Fitting a minibinder to an ankyrin repeat protein

A tryptophan offers its broad ring from one helix of our target, an ankyrin repeat domain-containing protein from an unclassified Burkholderia. Beside it lies a hydrophobic patch with charged neighbours, and against this site sits a 68-residue minibinder.

Target sequence: LRARRRRRRAAHSDAASDARRIQMRHPELPGALPDERLRLLPDAAAWGSGDAVKVMVELGWPIAARGGDWDASALNHAVFRGDADLLAFLFAHGANWRDMHGFGSDALGTLSWASVNEPEHVGASDWEACARVLLAHGVPQAARDPSNPDGVLIDGRAMRFSEAVTDVLLGIDGGPTASI

Starting binder: MSKREKYLNILDKEEKKKFLKFIADKNGKEVVVSEDEDELIEQIEEIIEENDIDFEKALAEFFVKLKE

Here is the predicted structure of the unmutated complex.
């Protein structure tokens, strides 16, 4: 409904309104609304449609595009959902764990929040596995924070994670499960 | 608003017609493409539900074809 109202308003006769209306009706043209349709990739990641994300990435869609309710790349949505398989796939295709999201942080910030709050999703979430994948793809090893026993120092930051994820980031063997 | 509704609202009427034909053809279904936009939405949703179509994947493939 809002998109239809926007298209009606874009039909106003001034030059800026006309250009916007043309762009909304012909998204395939150079200079059309370039980000609107490409947001399907991060939106699908947010919704848990990992197979669709993989198809889009293989077809050359922009892997770093931001979307979903908190303006995040597919990598950050995968971390939020605890989807280690999708996370590993995205790394294999050049995703960057430092991609900023709408809350002003990166994948470490996402992992911190998600591991502690355990947001509910359809399907299994495995934030320990996500931590292992992040370490394998350039996130530096954590150390205990000597000034805060509940936290770690990682990437020059004082951060807090769930106990299980903390053990993984510290390199402590014997996390809750060795599998995925 | 459902994720399906979000992206259907981005498509204009002619794009909805093309998408309907795209998913119908892909699933071996016959469809008489409506000239009414609200009926187009209903036709698209019916084919998606009847054939258990992965909407996000189908739409992604459709957007690639539109650029070609």
């Amino acid at each position: 409904l809002r998109a239809r109202r926007r298209r009606r308003r874009a039909a106003h006769s001034d030059a800026a309104s006309d250009a916007r209306r043309i762009q909304m009706r012909h998204p395939e043209l150079p200079g059309a609304l370039p980000d609107e349709r490409l947001r399907l990739l991060p939106d699908a990641a947010a919704w848990g449609s990992g197979d669709a994300v993989k198809v889009m990435v293989e077809l050359g869609w922009p892997i770093a595009a931001r979307g979903g309710d908190w303006d995040a790349s597919a990598l950050n949505h995968a971390v939020f959902r605890g989807d280690a398989d999708l996370l590993a796939f995205l790394f294999a295709h050049g995703a960057n764990w430092r991609d900023m999201h709408g809350f002003g942080s990166d994948a470490l910030g996402t992992l911190s929040w998600a591991s502690v709050n355990e947001p509910e999703h359809v399907g299994a979430s495995d934030w320990e596995a996500c931590a292992r994948v992040l370490l394998a793809h350039g996130v530096p090893q954590a150390a205990r924070d000597p000034s805060n026993p509940d936290g770690v120092l990682i990437d020059g930051r004082a951060m807090r994670f769930s106990e299980a994820v903390t053990d993984v980031l510290l390199g402590i063997d014997g996390g809750p499960t060795a599998s995925i | 608003m459902s994720k399906r509704e979000k992206y259907l609202n981005i498509l204009d009427k002619e794009e909805k017609k093309k998408f309907l034909k795209f998913i119908a053809d892909k699933n071996g279904k016959e469809v008489v493409v409506s000239e009414d936009e609200d009926e187009l939405i209903e036709q698209i949703e019916e084919i998606i539900e009847e054939n258990d179509i992965d909407f996000e994947k189908a739409l992604a493939e459709f957007f690639v074809k539109l650029k070609e």

Nothing here comes from an experiment: structures and binding outcomes alike are computed.

The binder's first helix sets Tyr7 against that tryptophan, the target's Trp47, while its fourth helix covers the target's Leu40, Val55, Met56 and Trp61. Each trial edits the template, meaning the best design so far.

Trial 1 makes the edit Lys57Pro in helix 4, and the modelled interface deteriorates. The lysine rests against the target's Ala52 and Val55; with proline, the binder has no reliable placement. Proline lacks the backbone hydrogen a helix needs, so it may distort this stretch.

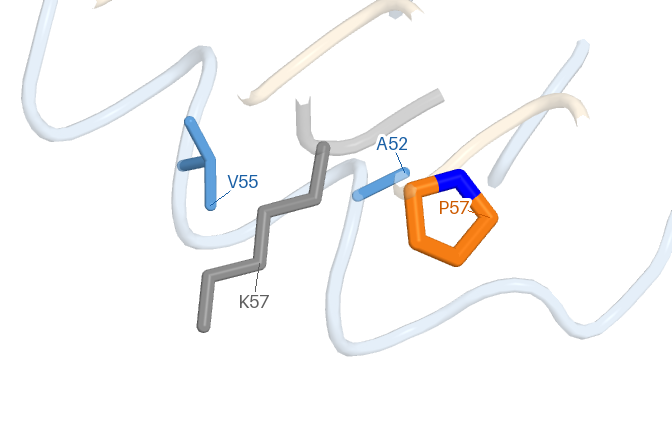
Lys57Pro beside the target's Ala52 and Val55, with the old side chain gray, the new one orange and target residues blue. These views use one predicted model apiece and draw its polar contacts as dashes; some don't hold up in repeat predictions, and the text doesn't count them.

Trial 2 pairs Glu37Ser with Phe63Arg, for a predicted loss. The binder's Glu37, in helix 3, has no lasting contact, but Phe63 nestles among the target's Arg37, Leu40 and Trp61. The variant's pose is uncertain. A positive charge plausibly suits neither those hydrophobic groups nor the arginine, though either edit could be responsible.

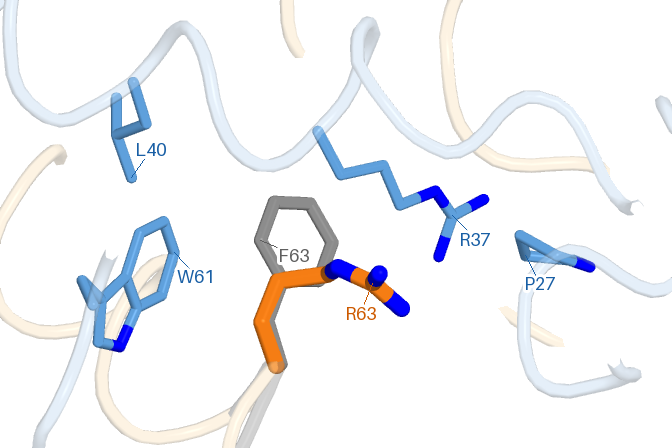
Phe63Arg, overlaid on the template's pose, near the target's Arg37, Leu40 and Trp61.

With Asn9Gln and Leu11Ala, trial 3 comes out behind in the prediction. Asn9 in helix 1 holds no steady contact, and Leu11 in the following loop only grazes the target's Arg37. These contacts don't explain why the binder stops docking convincingly.

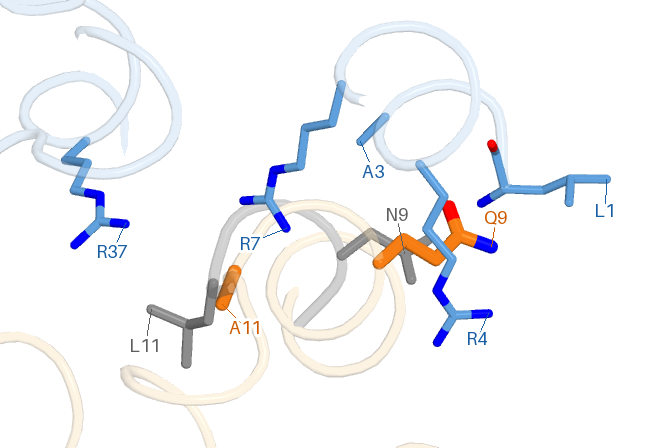
Leu11Ala and Asn9Gln, overlaid on the template's pose, with the target's Arg4, Arg7 and Arg37.

Trial 4 reverses two charges with Lys3Glu and Glu56Lys, and the result is a predicted loss. Both original side chains lean on the target's Trp47, and Glu56 also meets its Leu40 and Ala44. No dependable pose emerges, perhaps because packing around the ring is disturbed.

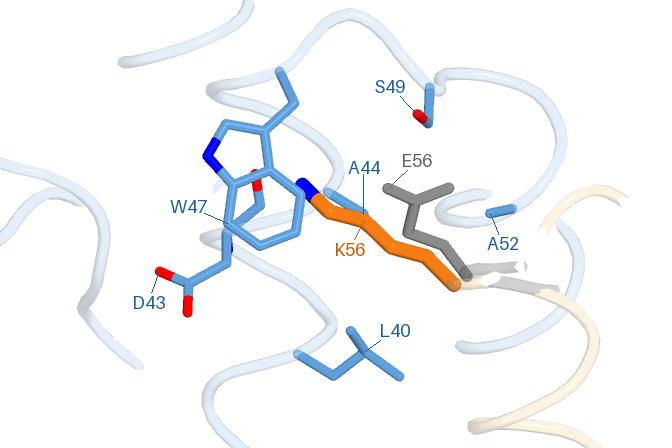
Glu56Lys, overlaid on the template's pose, among the target's Leu40, Ala44 and Trp47.

In trial 5, Glu15Tyr joins Ala60Ser, and the modelled interface deteriorates. Glu15 in helix 2 forms a salt bridge with the target's Arg37, while Ala60 tucks against its Met56 and Trp61. Losing the charge pair or burying a hydroxyl could each leave the pose unsettled, as it is here.

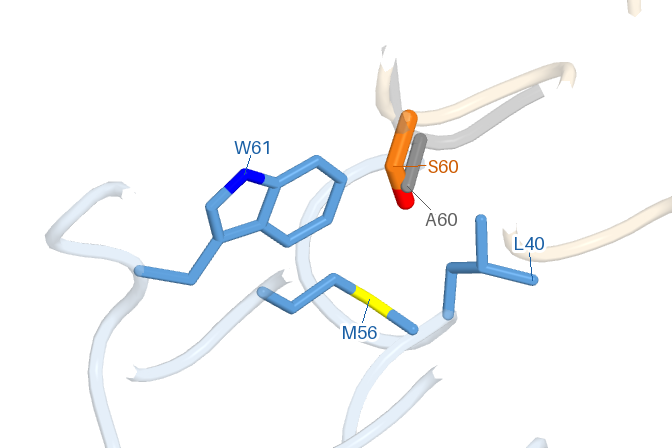
Ala60Ser, overlaid on the template's pose, by the target's Leu40, Met56 and Trp61.

Ile41Phe and Glu56Asp make up trial 6, which falls behind in the prediction. Ile41 in helix 3 has no regular partner on the target. The new pose is unreliable, but aspartate, one carbon shorter than glutamate, may struggle to span the target's Leu40, Ala44 and Trp47.

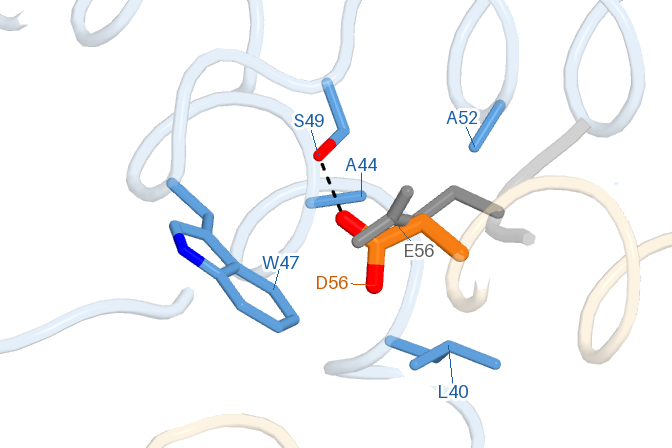
Glu56Asp with the target's Leu40, Ala44, Trp47 and Ser49.

Trial 7 combines Asn9Asp and Glu15Met, giving a predicted loss. Of the two original residues, only Glu15 steadily engages the target, and neutral methionine cannot keep its salt bridge to Arg37. That is a likely, though unisolated, reason the variant finds no clear placement.

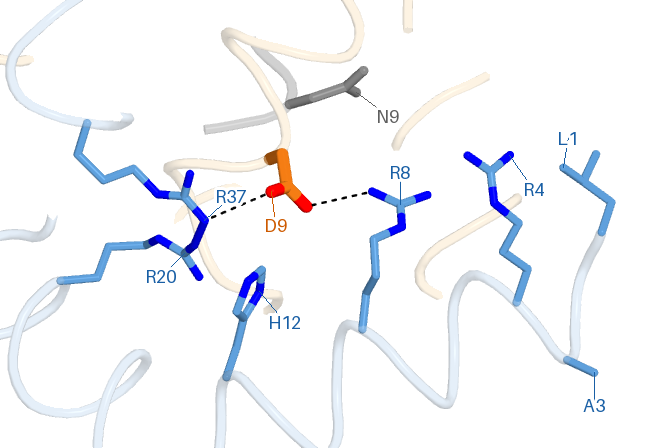
Asn9Asp with target residues including Arg4, Arg8 and Arg37.

Trial 8 applies Lys3Arg to the still unchanged starting design, and the modelled interface improves. Like lysine, arginine lies against the target's Trp47, but it also hydrogen-bonds to that residue's backbone. The pose shifts, costing Tyr7 a hydrogen bond to the backbone of the target's Arg39, and the new side chain sits near the like charge of the target's Arg81. The added bond may outweigh both drawbacks. Arg3 enters the template.

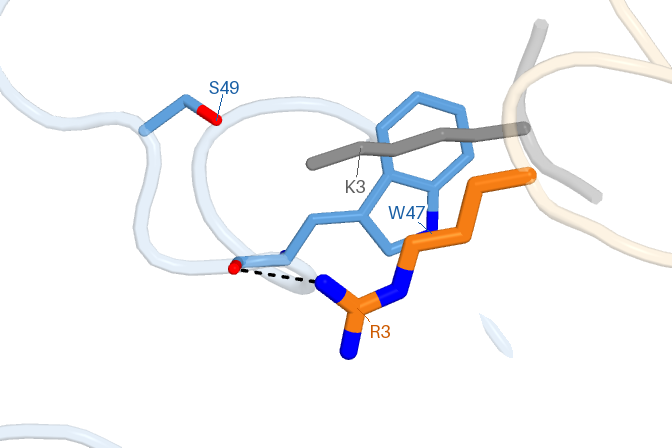
Lys3Arg next to the target's Trp47 and Ser49.

Trial 9 brings Glu61Leu and Val64Asn to helix 4, for a large predicted gain. Glu61 has no consistent contact, whereas leucine reaches the target's Val55, a natural hydrophobic partner. Val64 by now only brushes the target's Leu59 and Trp61; asparagine packs against the first and hydrogen-bonds to the second. The binder's Ile10 also regains a contact with the target's Glu36. The credit cannot be divided, and both edits are carried forward.

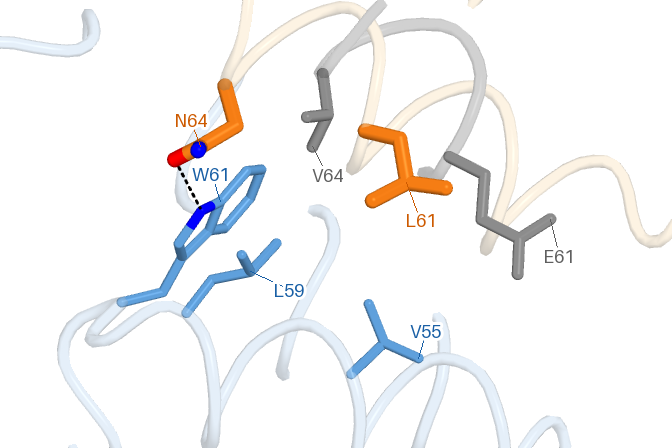
Val64Asn and Glu61Leu with the target's Val55, Leu59 and Trp61.

Lys6Tyr, in helix 1, is trial 10, and it comes out behind in the prediction. Lysine's salt bridge with the target's Asp43 gives way to a hydrogen bond with its Glu36, and the binder shifts. A neutral hydroxyl seems a poor substitute for the charge pair.

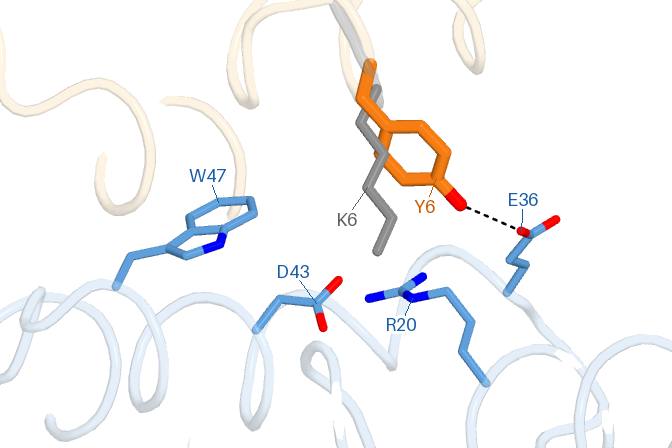
Lys6Tyr with the target's Glu36, Asp43 and Trp47.

Trial 11 couples Lys6Tyr with Lys18Glu, and the modelled interface deteriorates. Position 18, in helix 2, makes no stable contact with either side chain, and the tyrosine merely skims the target's Glu36. Both tyrosine variants lack the bridge to the target's Asp43, suggesting a shared cause.

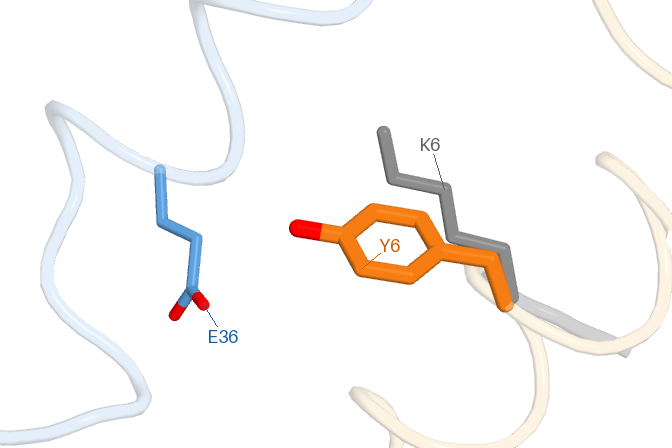
Lys6Tyr near the target's Glu36, with the old binder overlaid on the new pose.

Trial 12 introduces Ile10Leu and Phe63Leu and comes out ahead in the prediction. Position 10 trades the target's Glu36 for its Arg37. Position 63 lets go of the target's Leu40 but keeps Arg37 and Trp61. Elsewhere, Tyr7 gains contact with Arg37, while Arg3 loses its backbone hydrogen bond to Trp47. Closer packing around the target's long Arg37 side chain may explain the gain. Both leucines join the template.

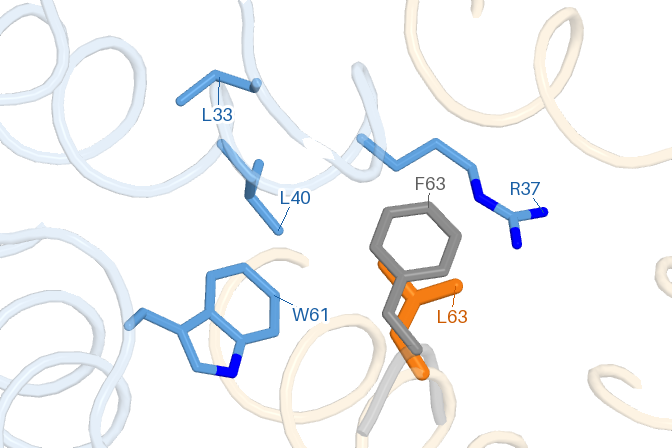
Phe63Leu among the target's Leu33, Arg37, Leu40 and Trp61.

In trial 13, Glu15Lys brings a large predicted loss. The salt bridge partner of the target's Arg37 becomes a like charge, and the binder can no longer be placed with confidence. Because this edit stands alone, it strengthens the inference from the tyrosine and methionine variants that position 15 needs its negative charge.

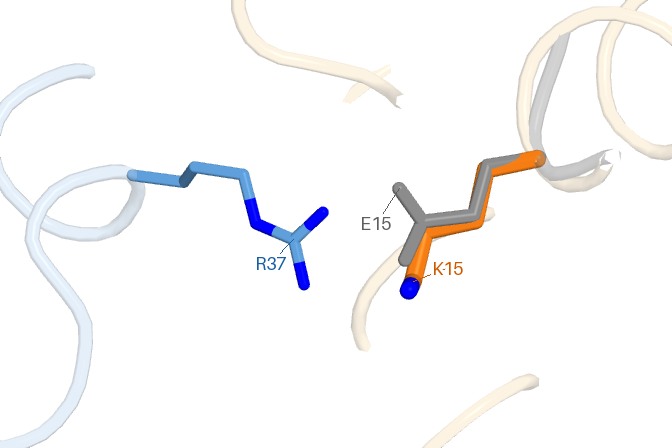
Glu15Lys, overlaid on the template's pose, beside the target's Arg37.

Trial 14 makes Tyr7Lys and Asn64Ala, and the modelled interface deteriorates sharply. In the template, Tyr7 touches the target's Arg37, Leu40, Asp43 and Trp47, hydrogen-bonding to Asp43 and the backbones of Arg39 and Leu40. Lysine keeps only Leu40 and Asp43, forming a salt bridge to the latter as Lys6 loses its own. Alanine scarcely reaches the target's Leu59, and Glu56 slips off Leu40. A new hydrogen bond from the binder's Leu10 backbone to Arg37 apparently cannot compensate.

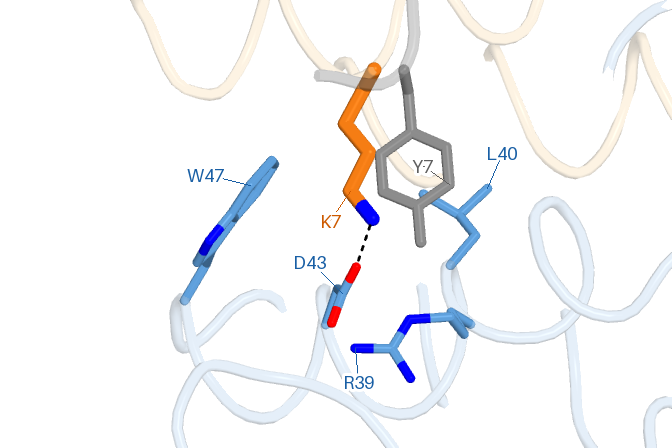
Tyr7Lys with the target's Arg39, Leu40, Asp43 and Trp47, the old binder overlaid on the new pose.

Tyr7Asp and Leu63Asp, in trial 15, come out far behind in the prediction. They remove the tyrosine's ring and hydroxyl, along with the leucine that lies against the target's Arg37 and Trp61, and no trustworthy pose remains. Short, charged side chains probably cover these surfaces poorly, and Asp7 may also repel the target's Asp43.

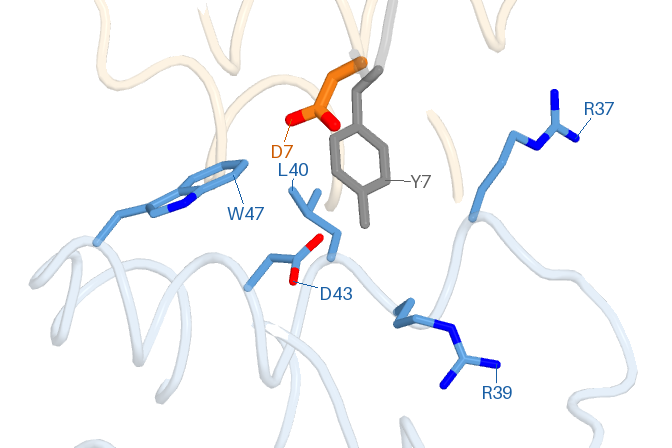
Tyr7Asp, overlaid on the template's pose, near the target's Leu40, Asp43 and Trp47.

The best design is therefore the one from trial 12, carrying Lys3Arg, Ile10Leu, Glu61Leu, Phe63Leu and Val64Asn. It finishes far ahead of the start in the prediction, with a confidently modelled interface.

Final binder: MSRREKYLNLLDKEEKKKFLKFIADKNGKEVVVSEDEDELIEQIEEIIEENDIDFEKALALFLNKLKE

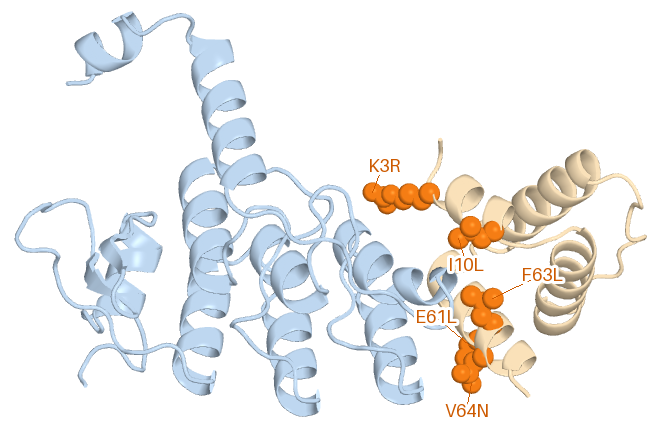
The final complex, with the target pale blue, the binder pale orange and side chains that differ from the start as orange spheres.

The predictions favor a binder with tyrosine at position 7, where one side chain supplies both packing and hydrogen bonds around the target's Leu40, Asp43 and Trp47. They favor complementary charges nearby, Lys6 for the target's Asp43 and Glu15 for its Arg37, and long side chains, Arg3 and Glu56, against its Trp47.

Along helix 4, they favor a mostly nonpolar face: small Ala60 against the target's Met56 and Trp61, and the pairing of Leu61 and Asn64 over its Val55 and Leu59. Leucines at 10 and 63, also favored as a pair, flank the target's Arg37. Arg3 and Asn64 keep their packing in the final model, though not the hydrogen bonds they arrive with.

The changes to avoid, by these predictions, are breaking either salt bridge and putting proline at position 57. Charged residues at 7 or 63 also look unfavorable, although that evidence comes only from paired edits.